Client: A tryptophan on one of the target's strands sits in the site this 64-residue minibinder covers. The target is a glyoxalase/fosfomycin resistance/dioxygenase domain-containing protein from Propionibacteriales.

Target: MSQLTHDIDGDGTQMRTAKDFRLVAINIGVDSNAQLDAACAFWGKVLGAELEDWGSPSRQVVLGKGEAVGFLNIRVRSADEPHFGHTSAFGLGVVGLDETHGRALAAGATEHYPPTDGENMPRHSLIEDSVGNRVVLWEGSR

Starting binder: MSELEKYILRLYEKAVAEGNEPMAIIIEGLLDNYRAMGERVAENIRAFLEQLKEDTSFDMGEIP

Consultant: That is target W138. Every structure and outcome here is computed, with no assay behind it. Each round's swaps are made in the best binder so far, the incumbent.

Client: Take D to R at position 55. In helix 3, binder D55 rests against target W138 and G140 and hydrogen-bonds to S141. Does the binder hold on any differently?

Consultant: Yes, it is predicted to lose its hold badly, with no reliable pose. A long, positive arginine probably cannot reproduce aspartate's close hydrogen bonds.

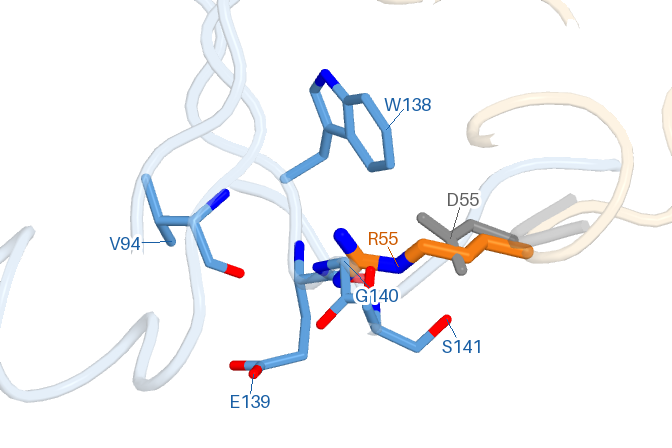
D to R at position 55, with the old side chain gray, the new one orange, and target residues including W138, G140 and S141 blue. These views use one predicted model apiece and draw its polar contacts as dashes; the text follows the consensus of the predictions, so the two can differ.

Client: What should I expect from N to E at position 33 with Q to R at position 51? Binder N33, in helix 2, hydrogen-bonds to target A25's backbone. Binder Q51, in helix 3, touches target R22 and R142 and bonds to S141.

Consultant: Improved binding is predicted, so both enter the incumbent. E33 touches target A25 and hydrogen-bonds to N27's backbone and side chain, while R51 bonds to target S141's backbone. Either swap could be responsible.

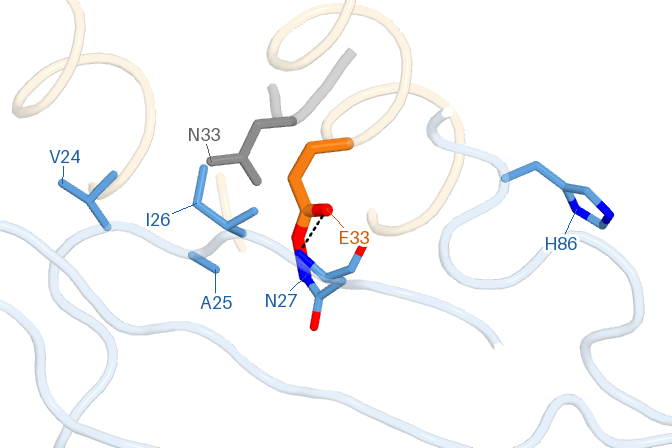
N to E at position 33, beside target A25, N27 and H86.

Client: Does I to N at position 26 gain or lose affinity? This helix 2 isoleucine nestles against target M121, V136 and W138.

Consultant: It loses a great deal of predicted affinity, and no dependable pose emerges. Burying a polar amide in that greasy patch is probably costly.

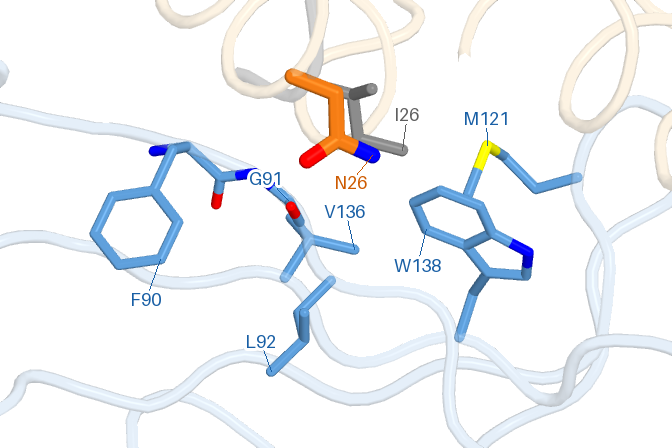
I to N at position 26, near target M121, V136 and W138.

Client: N to Q at position 44: good idea or bad? Binder N44, in helix 3, touches target V24 and hydrogen-bonds to R22's backbone.

Consultant: Bad idea; predicted binding drops sharply and the binder's placement becomes uncertain. The extra carbon may push the amide past its backbone partner.

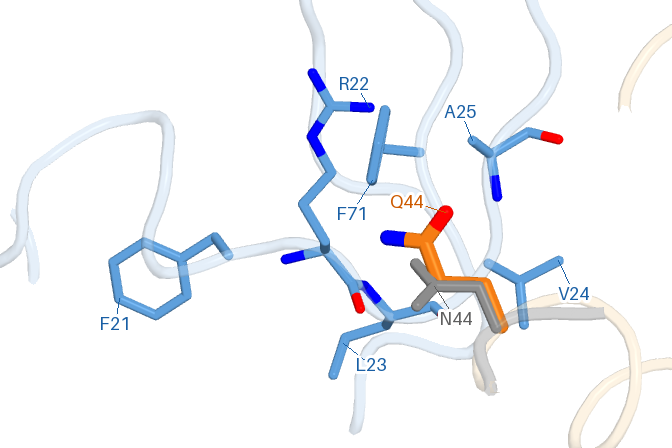
N to Q at position 44, near target R22, V24 and A25.

Client: Does D to P at position 32 make the binder less effective? In the incumbent, this helix 2 aspartate has no lasting target contact.

Consultant: Yes, less effective in the prediction. Proline finds no lasting contact either, so the cost may come from distorting the helix.

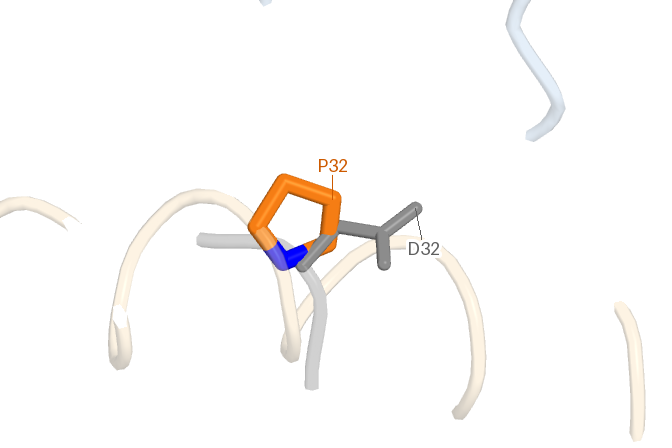
D to P at position 32, with no target residue close enough to draw.

Client: If we swap M to W at position 37, does the hold change? Binder M37, in helix 2, leans on target F84.

Consultant: Not really; the predicted hold is about the same, and methionine stays. Tryptophan only grazes target N27, and binder G29 loses a backbone hydrogen bond to target A89. Neither that bond nor the F84 contact seems essential.

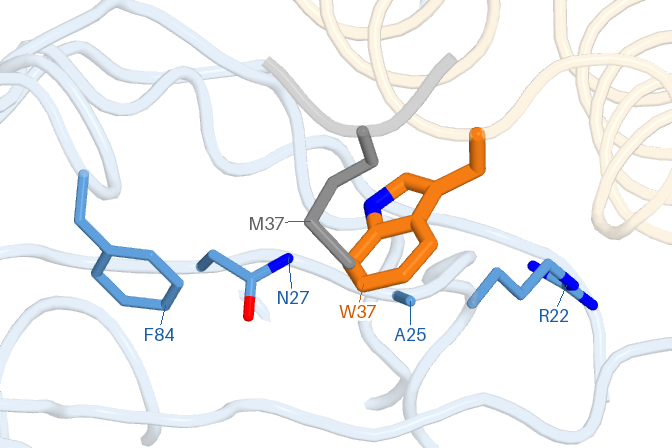
M to W at position 37, with target N27 and F84.

Client: What is the expected outcome of E to D at position 33? The glutamate touches target A25 and hydrogen-bonds to N27.

Consultant: Greatly diminished binding is expected. Aspartate merely brushes target A25, I26, N27 and T87, and binder G29's bond to target A89 goes. The charge is unchanged, so shorter reach is the likely problem.

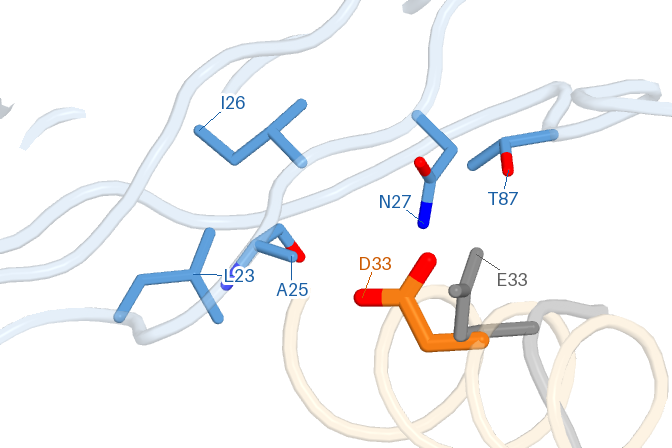
E to D at position 33, near target A25, N27 and T87.

Client: Explain whether A to W at position 47 gains or loses affinity. This helix 3 alanine hardly reaches target V24.

Consultant: It gains predicted affinity and joins the incumbent. W47 lies against target V24, A68, V69 and G70, and binder F48 picks up target G91. The broad ring probably buries enough surface to outweigh contacts lost with target A89 and A25.

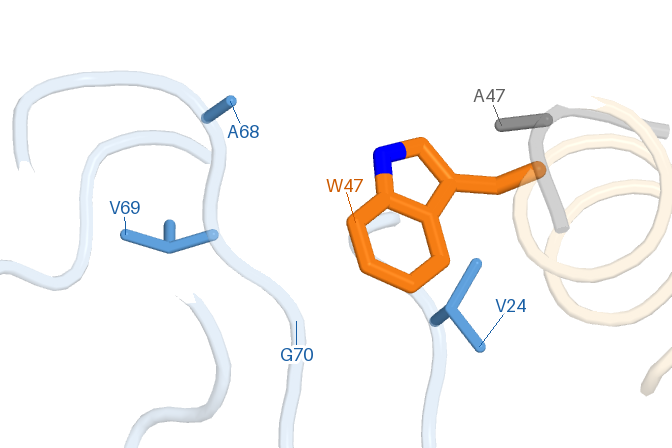
A to W at position 47, with target V24, A68, V69 and G70.

Client: I to M at position 25 plus N to I at position 44: good idea or bad? Binder I25, in helix 2, contacts target L126 and V136. Binder N44 now touches target V24 and bonds to its backbone.

Consultant: Bad idea; modelled binding falls steeply, leaving no trustworthy pose. Isoleucine's side chain cannot hydrogen-bond, and methionine may fit less snugly, but their effects cannot be separated.

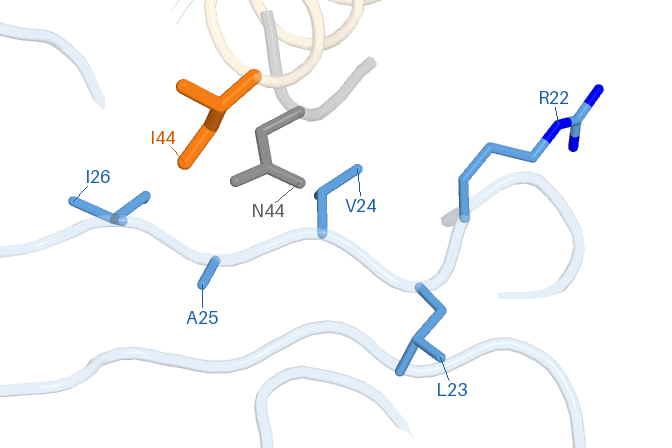
N to I at position 44, near target L23, V24 and A25.

Client: Does R to N at position 40 render the binder less effective? Binder R40, in helix 3, forms a salt bridge with target E81.

Consultant: Yes, it is predicted to be less effective. N40 has no persistent partner. Contacts with target A89 return, while others with N120, F84 and G70 go. Losing the charge pair is a plausible cause.

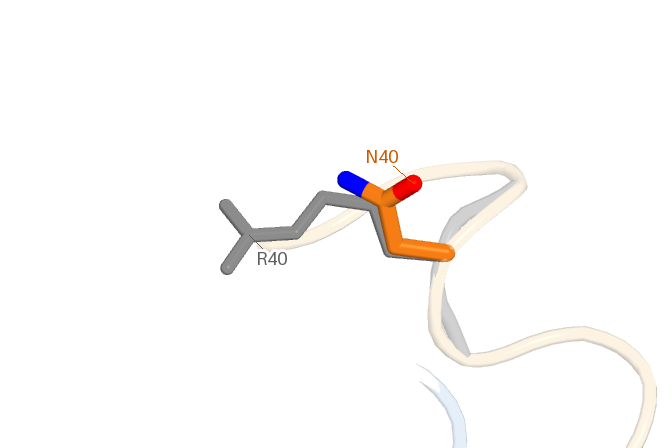
R to N at position 40, with no target residue near enough to show.

Client: Suppose we swap N to Q at position 44 on this incumbent, where the asparagine bonds to target V24's backbone. Does it hold differently?

Consultant: Yes, its computed hold weakens. Glutamine only skims target V24 and A25, and binder M37 leaves target F84. The longer amide again seems a poor fit.

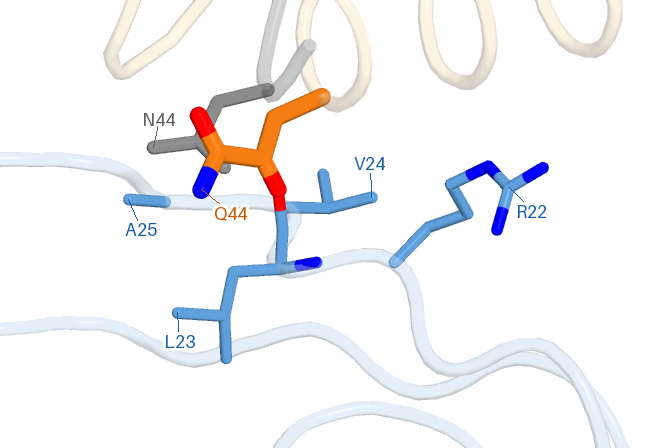
N to Q at position 44, beside target V24 and A25.

Client: What do you expect from P to N at position 22 with D to N at position 55? Binder P22, in helix 2, sits against target M121, H124 and V136. Binder D55 touches target G140 and hydrogen-bonds to W138 and S141.

Consultant: Much weaker predicted binding, without a settled pose. Losing proline's nonpolar ring, aspartate's charge or both could explain it.

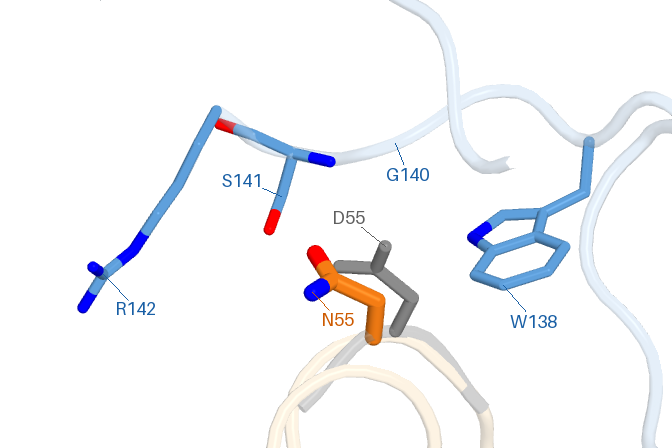
D to N at position 55, near target W138, G140 and S141.

Client: Is affinity gained or lost with E to P at position 33? The glutamate currently hydrogen-bonds to target N27.

Consultant: Predicted affinity falls heavily, and the binder cannot be placed reliably. Proline cannot supply that bond and probably disturbs helix 2 too.

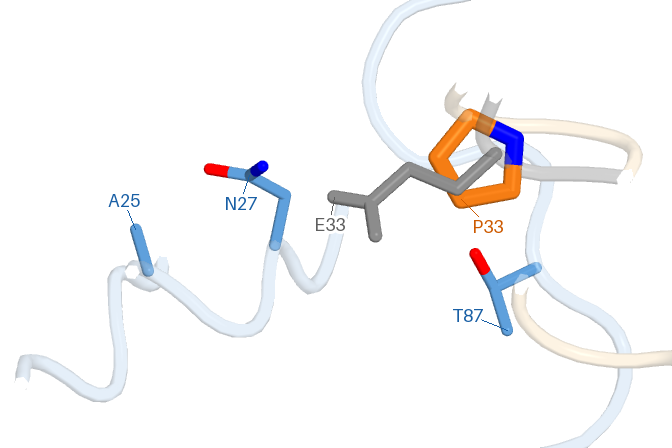
E to P at position 33, near target A25, N27 and T87.

Client: How about N to V at position 44, replacing the amide that bonds to target V24's backbone? Good idea or bad?

Consultant: Bad idea; computed binding drops a long way. Valine does contact target L23, V24 and A25, and binder E33 settles against target N27. Packing apparently cannot replace the hydrogen bond.

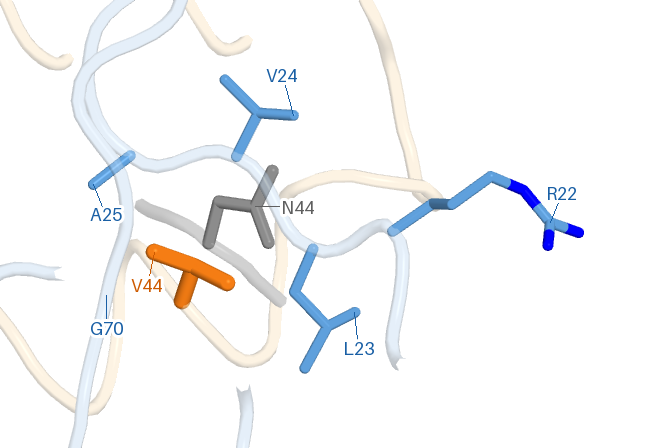
N to V at position 44, with target L23, V24 and A25.

Client: Do E to Q at position 33 and W to N at position 47 make the binder less effective? The glutamate bonds to target N27, and the tryptophan covers target V24 and A68 through G70.

Consultant: Yes, less effective as modelled. Q33 keeps a bond to target N27, but N47 makes no stable contact. Binder R40's salt bridge also goes, although binder D32 and F48 gain contacts. Losing the ring may matter, but this round isolates neither swap.

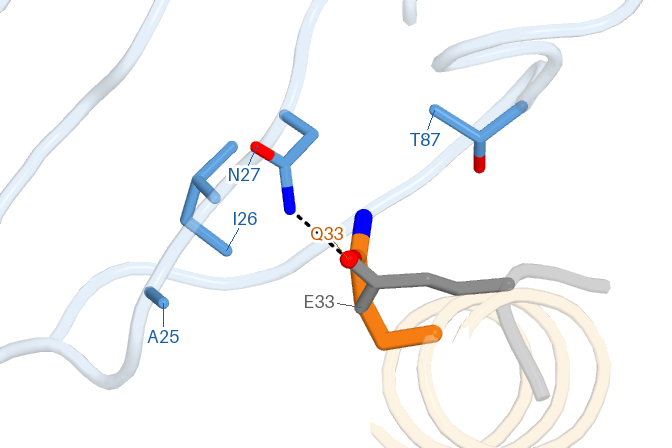
E to Q at position 33, beside target A25, N27 and T87.

Client: With E to L at position 33, replacing the partner of target N27, does the binder hold on differently?

Consultant: Yes, its predicted hold is far weaker, with no convincing pose. Leucine has no polar tip, which this spot seems to need.

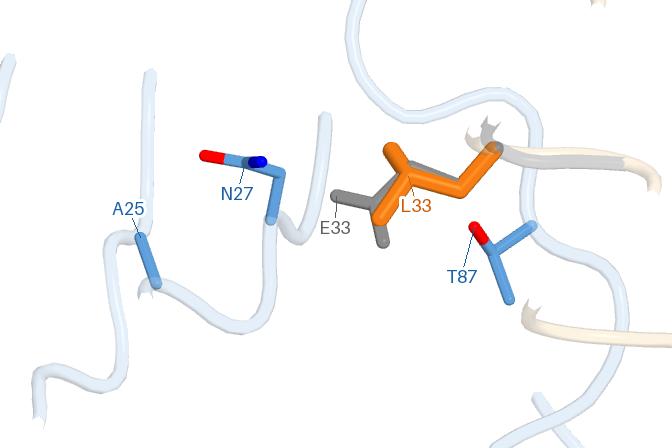
E to L at position 33, near target A25, N27 and T87.

Client: What outcome is expected for I to M at position 27? This helix 2 isoleucine makes no consistent target contact.

Consultant: Improved binding is predicted, and it becomes the incumbent. M27 makes no consistent contact either, though binder F58 now meets target N120. The contacts at position 27 do not explain the gain.

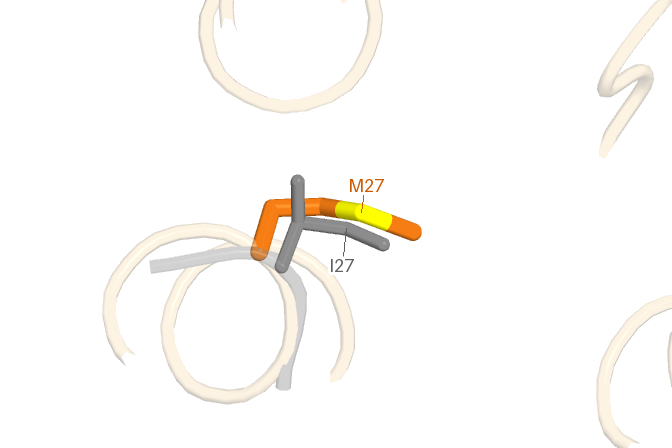
I to M at position 27, with no target residue within drawing range.

Client: Which design comes out best overall?

Consultant: The one carrying M27, E33, W47 and R51, predicted to bind far better than the start: MSELEKYILRLYEKAVAEGNEPMAIIMEGLLDEYRAMGERVAENIRWFLERLKEDTSFDMGEIP

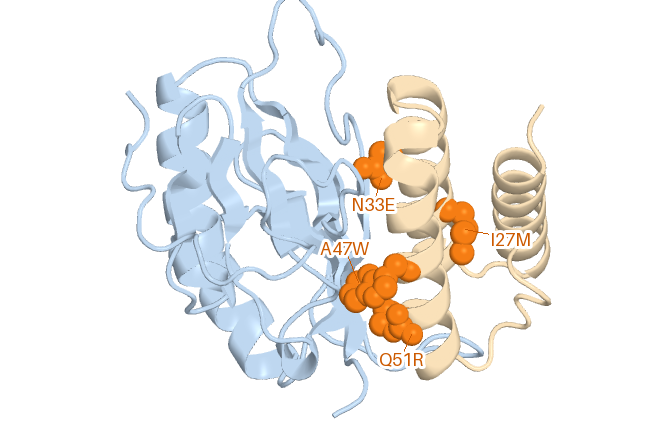
The whole final complex, with the target pale blue, the binder pale orange and side chains that differ from the start as orange spheres.

Client: So what does this target want from a binder?

Consultant: The predictions favor a nonpolar core, with binder P22, I25, I26, F48 and L52 covering the strands around target V136 and W138. They also favor a large ring at binder position 47, beside target V69, and methionine at 27, for unclear reasons.

Around that core, they favor particular polar side chains: glutamate at 33 to reach target N27, arginine at 40 to pair with target E81, and aspartate at 55 to bond to target W138 and S141. Asparagine at 44 beats every replacement tried, although in the final model it simply rests against target V24 and A25, so its shape may matter as much as its hydrogen bond.

They argue against a polar residue at binder position 26, proline at 32 or 33, a shorter or greasy side chain at 33, a longer or nonpolar one at 44, and arginine at 55.